Q: What is the target, and where does the binder sit?

A: The target is a HEAT repeat domain-containing protein from Bacillales, possibly just one domain of it. The binder, a nanobody, sits on a mostly helical surface that mixes nonpolar and charged side chains. All structures and changes in binding described here come from prediction, not measurement.

Q: These are the sequences, numbered sequentially along each chain rather than by an antibody scheme.

Target: MLKETLIDLLDRDEPDYKAAADMGPQIFPYLLDITKNGGERLAPRAVYTASLIQSDKVTDVLNVLKEGASSSIPEVRVATAAAFNNQQHLGDSNSDTLKFLLNDNDMGVRKMALTSISKDEFHANDSVRSEVKKLTTTENNELRIFATEVYNKIKH

Starting nanobody: QVQLVESGGGMVQPGGSLRLSCAASGFIFIFYDTSWVRRAPGKGPEWVSTIDALDGETSYADSVKGRFTISRDNAKNTLYLQMNSLKPEDTALYYCARIKWTEKGTYIDHWGQGTQVTVSS

Structure prediction before any mutation:
Amino acid sequence: MLKETLIDLLDRDEPDYKAAADMGPQIFPYLLDITKNGGERLAPRAVYTASLIQSDKVTDVLNVLKEGASSSIPEVRVATAAAFNNQQHLGDSNSDTLKFLLNDNDMGVRKMALTSISKDEFHANDSVRSEVKKLTTTENNELRIFATEVYNKIKH
Amino acid sequence: QVQLVESGGGMVQPGGSLRLSCAASGFIFIFYDTSWVRRAPGKGPEWVSTIDALDGETSYADSVKGRFTISRDNAKNTLYLQMNSLKPEDTALYYCARIKWTEKGTYIDHWGQGTQVTVSS
């Protein structure tokens, strides 16, 4: 019943993300399952929903993000990169997942990870700053320019 | 099921103003940069403006700088283009476009059917 209600909220042309997030942390097992199995339509929506839930159990969100970062679906990995905009305080565990996404083989994933890091509210640690610095010398011109802008915001 | 639906076009005299809207559905709007592109009679597509999904950074073609303002409302899944000081050369079909970043560059992976802007006496 909870899973069916969650799917009904997400499986729409205009998903009701607020209503889904308001269901609270008890839906994280369903969000994890949908992240793994929901395909191109539902999996990105599950990751985004997970990013909107404030939970005392930070591992709930981290488990969804780790699953999302390993997805074969680029939009799920984009959703995972974007989730750090809403979950900026995840501590050292953010470093590994963000470093993975900054080196993703999909340009959209890398761009979205940089965008989340560029937000004023984000507090990059030394490991994340080092990864962004590496991107300032990448061969792709558009990514190099953006990474340089982001690095200049976060290097201090 | 990605849909981009433009509206707000019309006929206006030189020096006038119009505000275009684009309603986005079928995708998570904040994951994508969006642009306005226009196609004047007898010409190919011309990029007008882009706005970044999350940080809101904007860019403009030289021909529209200072006259056009792109904006987006992520809560309403809507992209806007405020067009001021319109000129006859702004006459075109205006498209809302979703931007994809790829290794080979950025490109439009979806766009709408467009809304007509006609600037004439």

Each step is compared with the baseline, the best design so far. What does F31Y in CDR1 do?

A: The modelled interaction gets weaker. The binder's Phe31 rests against target Val78, Ala79 and Ala82. Tyrosine adds a hydroxyl that this nonpolar patch may not accommodate, though the variant gives no reliable structure to check. Phe31 stays.

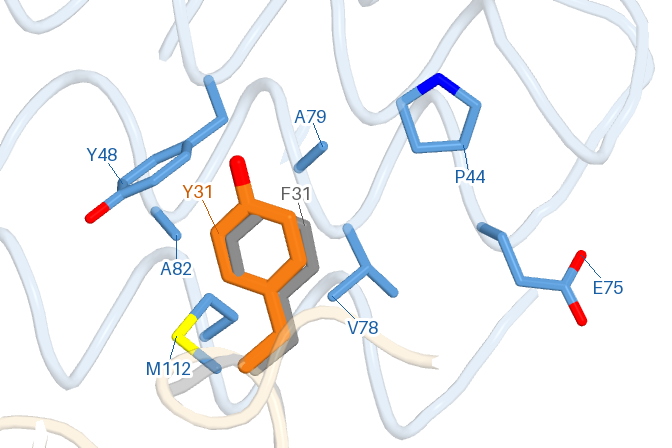
F31Y is shown with the old side chain in gray, the new one in orange and target residues, including Val78, Ala79 and Ala82, in blue. Throughout, dashed lines are the polar contacts of just the one model drawn; the text follows the consensus of the predictions, so the two can differ.

Q: What about F31W?

A: The predicted interaction becomes far weaker, so the replacement is dropped. Again the binder cannot be placed with confidence. Tryptophan's double ring is plausibly too bulky for the space that phenylalanine occupies.

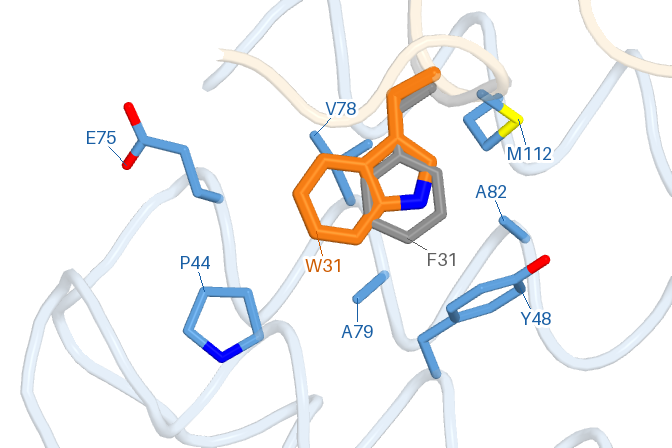
F31W is shown among target residues including Tyr48, Val78, Ala79 and Ala82.

Q: How do D55F in CDR2 and I108F in CDR3 fare together?

A: They leave the modelled interaction about the same. Binder Asp55 only grazes target Thr115, Ser118 and Phe146, while Phe55 lies against the first two, with no evident benefit. Binder position 108 makes no lasting contact either way. Neither is kept.

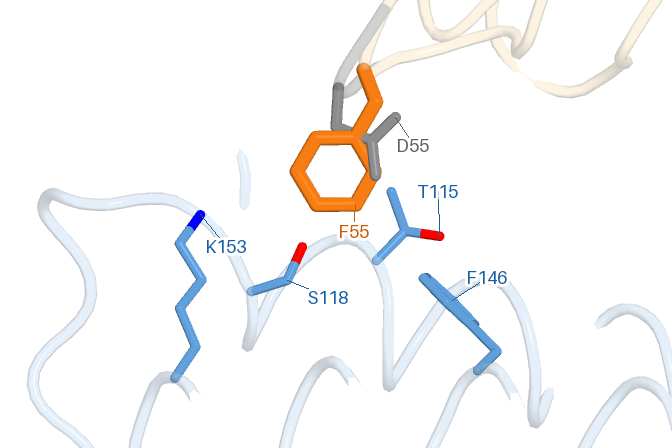
D55F is shown near target Thr115, Ser118 and Phe146.

Q: What happens with I28W in CDR1?

A: It weakens the modelled interaction. Binder Ile28 nestles among target Tyr17, Pro44, Arg45 and Tyr48. The tryptophan variant has no dependable structure, so crowding by the larger side chain is only an inference. The baseline keeps Ile28.

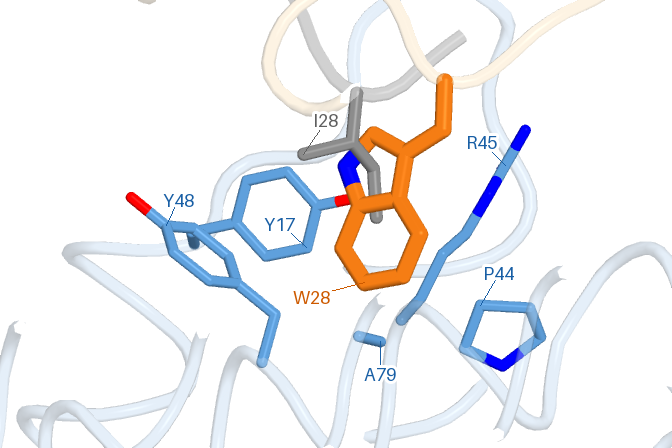
I28W is shown with target Tyr17, Pro44, Arg45 and Tyr48.

Q: And G26E in CDR1 with E103D in CDR3?

A: Predicted strength is essentially unchanged. Binder Gly26 skims target Asp13 and Glu14, whereas Glu26 presses against Asp13, bringing like charges together. Binder Glu103 has a salt bridge to target Arg110 and a backbone hydrogen bond to Asn140. The shorter Asp103 trades these for contact with Met107, while the backbone of binder Thr102 picks up Asn140. Neither replacement is carried forward.

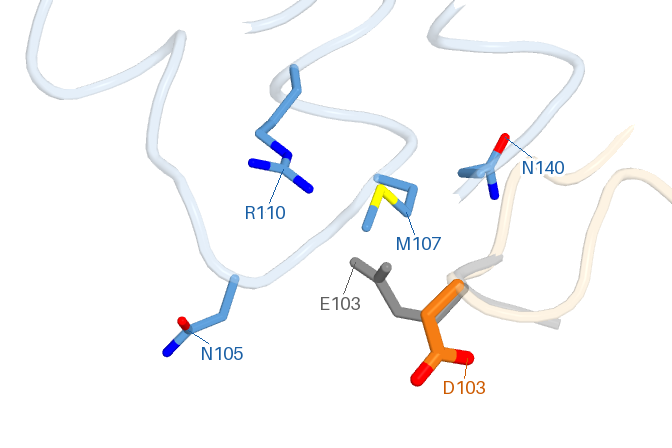
E103D is shown beside target Met107, Arg110 and Asn140.

Q: What comes of I30Q in CDR1 with Y107R in CDR3?

A: The modelled interaction holds level, and the baseline stands. Binder Ile30 leans on target Tyr48, and Gln30 hydrogen-bonds to it instead, perhaps an even exchange, since tyrosine offers both a ring and a hydroxyl. Binder position 107 has no steady partner before or after.

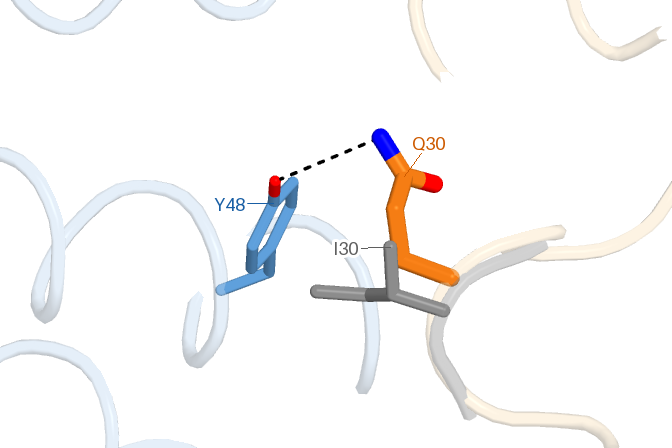
I30Q is shown next to target Tyr48.

Q: What does F31L do?

A: It makes the modelled interaction far stronger. Binder Leu31 keeps phenylalanine's contacts with target Val78 and Ala79, and touches Glu75 in place of Ala82. A smaller, more flexible nonpolar side chain probably settles into this patch more easily than an aromatic ring. This variant becomes the baseline.

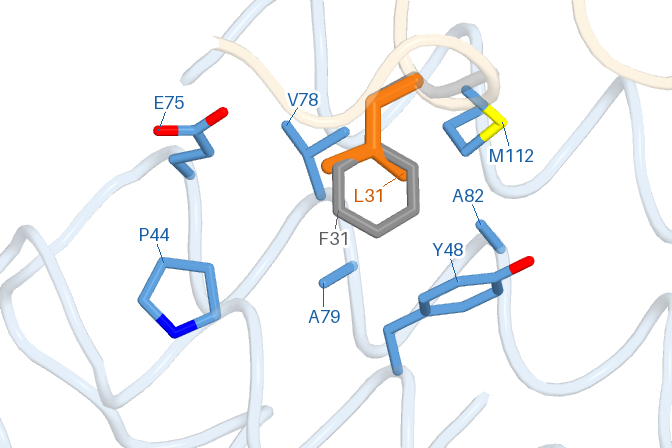
F31L is shown with target Glu75, Val78, Ala79 and Ala82.

Q: And L31V, from there?

A: A far weaker modelled interaction results. Binder Val31 touches only target Ala82, giving up Glu75, Val78 and Ala79, although binder Ser25 gains contact with target Asp13. Valine is a carbon smaller and likely too short to fill the space. Leu31 stays.

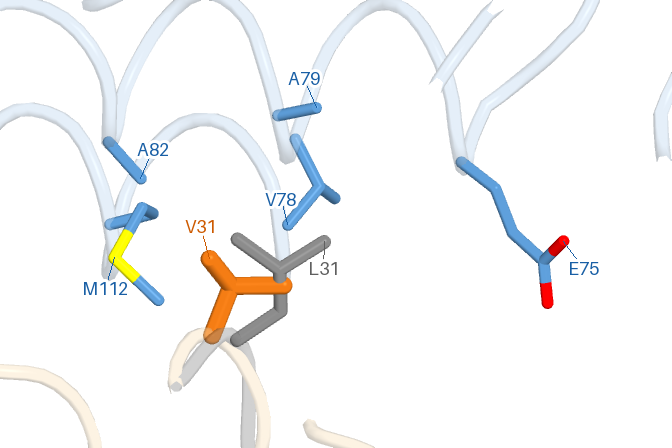
L31V is shown with target Val78, Ala79 and Ala82.

Q: How does T102I in CDR3 turn out?

A: There is no clear shift in predicted binding. Binder Thr102 brushes target Met107 and Asn140, and Ile102 hydrogen-bonds to Asn140 through its backbone, a bond that needs no particular side chain. The replacement is not kept.

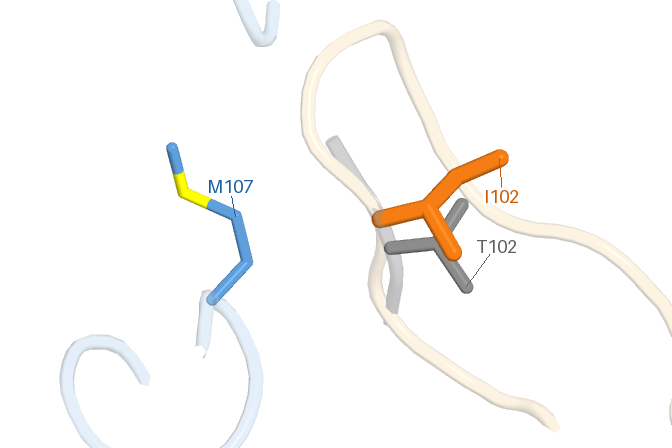
T102I is shown near target Met107.

Q: What about L54I in CDR2 with T106N in CDR3?

A: The modelled interaction is about as strong as before. Binder Leu54 lies against target Ala82, Asn85, Met112 and Thr115, and Ile54 keeps these and adds Lys119. Binder Asn106 retains a hydrogen bond to target Glu142 but loses the backbone bond that Thr106 also makes. Both replacements largely preserve the chemistry, which may explain the tie. The baseline is unchanged.

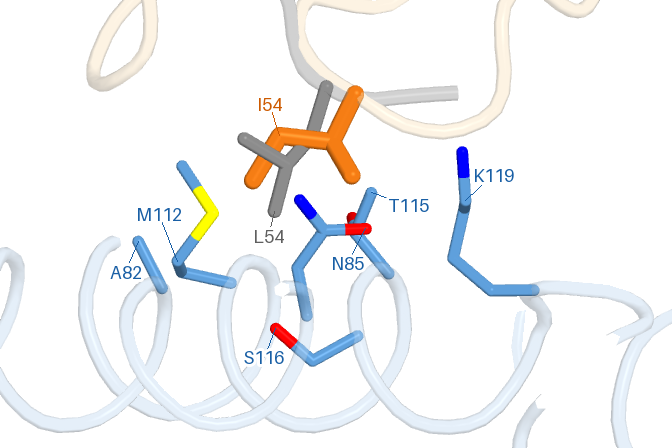
L54I is shown with target Ala82, Asn85, Met112, Thr115 and Lys119.

Q: What is the effect of D33S in CDR1?

A: Predicted binding hardly moves. Binder Asp33 forms a salt bridge with target Lys111, whereas Ser33 has no persistent contact. The bridge seems dispensable, perhaps because pairing charges barely repays the cost of taking them from water. Asp33 remains.

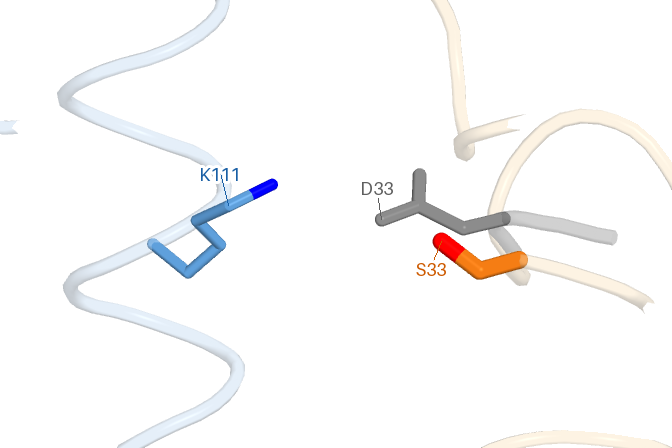
D33S is shown beside target Lys111.

Q: And T34M, also in CDR1?

A: The modelled interaction gets stronger, and Met34 joins the baseline. Neither threonine nor methionine here touches the target steadily. Elsewhere, binder Leu31 gains contact with target Met112, and binder Asp55 loses contact with target Thr115. The contacts do not clearly explain the gain, which might reflect a change in how CDR1 is supported.

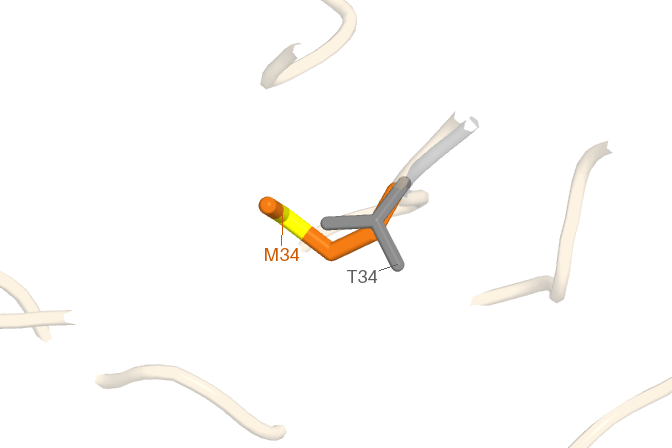
T34M is shown with no target residue close enough to be drawn.

Q: What happens when I28V and L31T are combined?

A: The pair leaves the modelled interaction far weaker and is dropped. Binder Val28 keeps isoleucine's contacts with target Pro44, Arg45 and Tyr48, while Thr31 exchanges leucine's Ala79 and Met112 for Ala82. New contacts, from binder Ser25 to target Asp13 and binder Leu54 to target Ser116 and Lys119, do not compensate. Short, polar Thr31 is the likelier cause, given L31V, but this step does not separate the two.

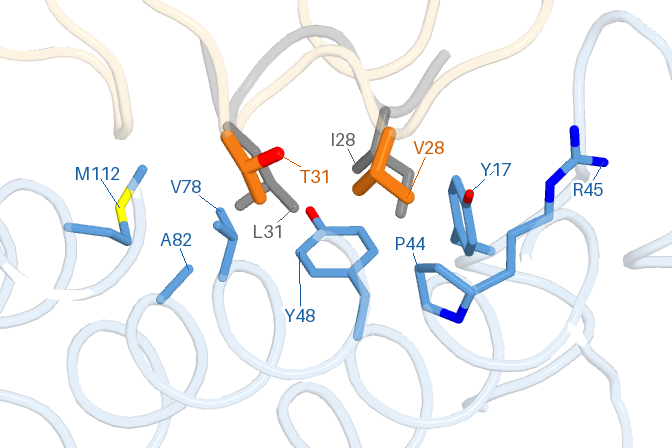
I28V and L31T are shown with target Pro44, Arg45, Tyr48, Ala82 and Met112.

Q: What about I30P with L31I?

A: Together they strengthen the modelled interaction, and both enter the baseline. Binder Pro30 rests on target Tyr48, as Ile30 does. Binder Ile31 keeps target Ala79, loses Met112 and gains Tyr48 and Ala82, while binder Asp52 regains a salt bridge with target Lys111. Proline may stiffen the loop, and isoleucine offers leucine's bulk in another shape, but neither can be credited alone.

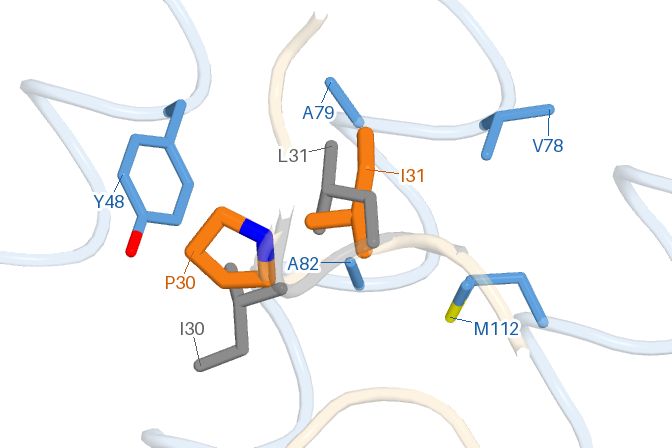
L31I and I30P are shown with target Tyr48, Ala79 and Ala82.

Q: How do L54H and E103W fare?

A: The predicted interaction gets far weaker. Binder His54 keeps target Ala82 and Asn85 but loses leucine's contacts with Met112 and Thr115 and its backbone hydrogen bond to Lys119. Binder Trp103 still meets target Met107 and Asn140 and bonds to the backbone of Asn105, but the Arg110 salt bridge is gone. Binder Asn77 also loses its hydrogen bond to target Glu14. Poorer nonpolar packing, the lost charge or both could be responsible, and neither replacement is kept.

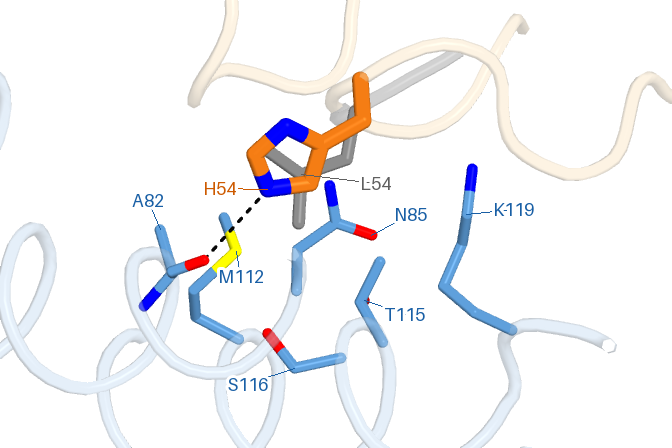
L54H is shown with target Ala82, Asn85, Met112 and Thr115.

Q: What does D33Q do?

A: It makes little difference to the modelled interaction. Neutral Gln33 only grazes target Lys111, again suggesting that the binder can spare the Asp33 salt bridge. Binder Gly26 gains a backbone-to-backbone hydrogen bond with target Asp13, while binder Glu103 loses its bond to target Asn140. Asp33 stays.

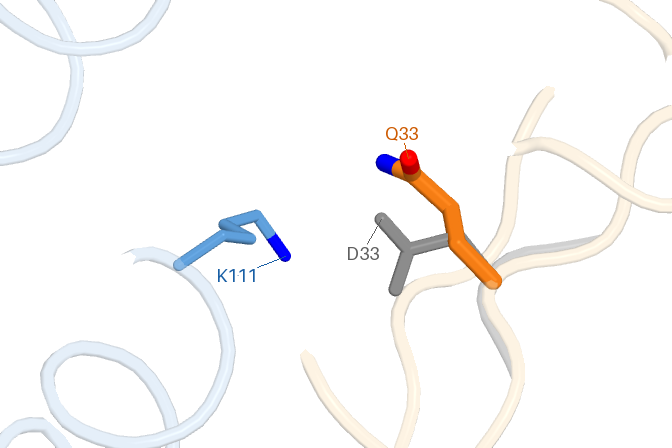
D33Q is shown near target Lys111.

Q: And T102Q?

A: The modelled interaction stays much as it is, so Thr102 remains. Both side chains only brush target Met107 and Asn140, which suggests that little rests on this position. The binder's neighbouring Glu103 loses contact with Met107 at no apparent cost.

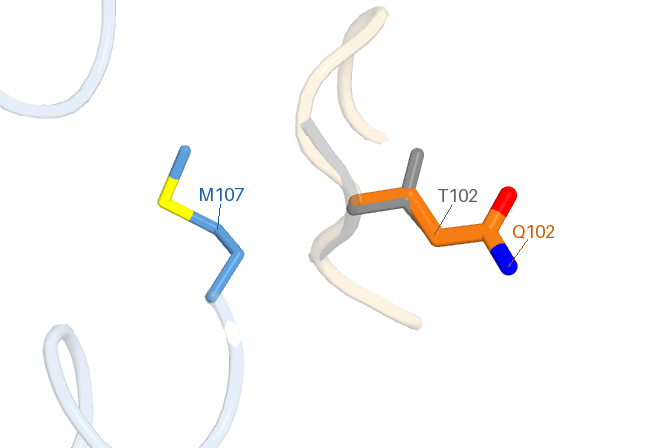
T102Q is shown beside target Met107.

Q: What comes of Y32N in CDR1?

A: Predicted strength is about the same. Binder Tyr32 hydrogen-bonds to target Glu75, and the shorter Asn32 has no stable contact, so that bond appears to add little. The baseline keeps Tyr32.

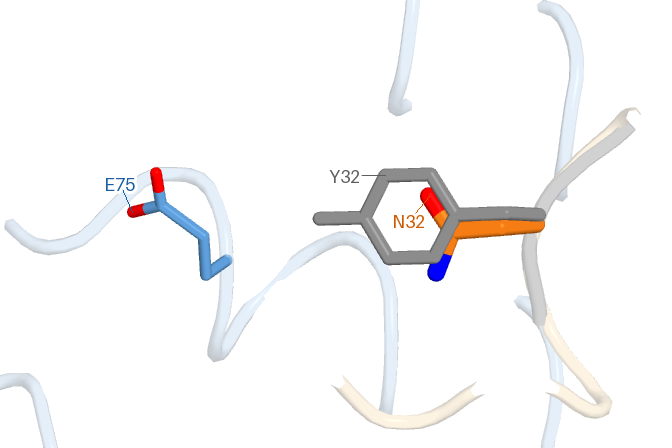
Y32N is shown with target Glu75.

Q: Which design is best overall?

A: The one carrying I30P, F31I and T34M relative to the start. Its modelled interaction is far stronger than the starting nanobody's, and its interface is predicted with confidence.

Its sequence is: QVQLVESGGGMVQPGGSLRLSCAASGFIFPIYDMSWVRRAPGKGPEWVSTIDALDGETSYADSVKGRFTISRDNAKNTLYLQMNSLKPEDTALYYCARIKWTEKGTYIDHWGQGTQVTVSS

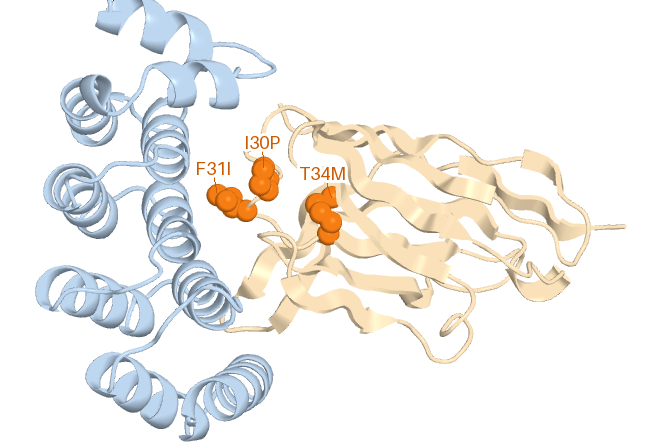
The whole final complex is shown with the target in pale blue, the binder in pale orange and the side chains that differ from the start as orange spheres.

Q: What does this target want from a binder?

A: Above all, the predictions favor leucine or isoleucine at binder position 31, facing the nonpolar patch around target Ala79. Nearby, they favor aliphatic Ile28 against target Pro44, Arg45 and Tyr48, and Pro30 in combination with Ile31. Met34 is favored too, apparently indirectly.

In CDR2, nonpolar Leu54 covers target Ala82, Asn85, Met112 and Thr115, and acidic Asp52 pairs with target Lys111. In CDR3, Trp101 lies against target Met107, Lys111, Glu142 and Leu143, while binder Glu103 pairs with target Arg110 and binder Thr106 bonds to target Glu142. Asp52 and Trp101 are never varied, so their worth is inferred from contacts alone. Binder positions 32, 33 and 102 tolerate the replacements tried, without predicted gain.

The predictions disfavor aromatic rings or short side chains at 31, tryptophan at 28, and His54 combined with Trp103. They reward a close nonpolar fit more clearly than any single hydrogen bond or salt bridge.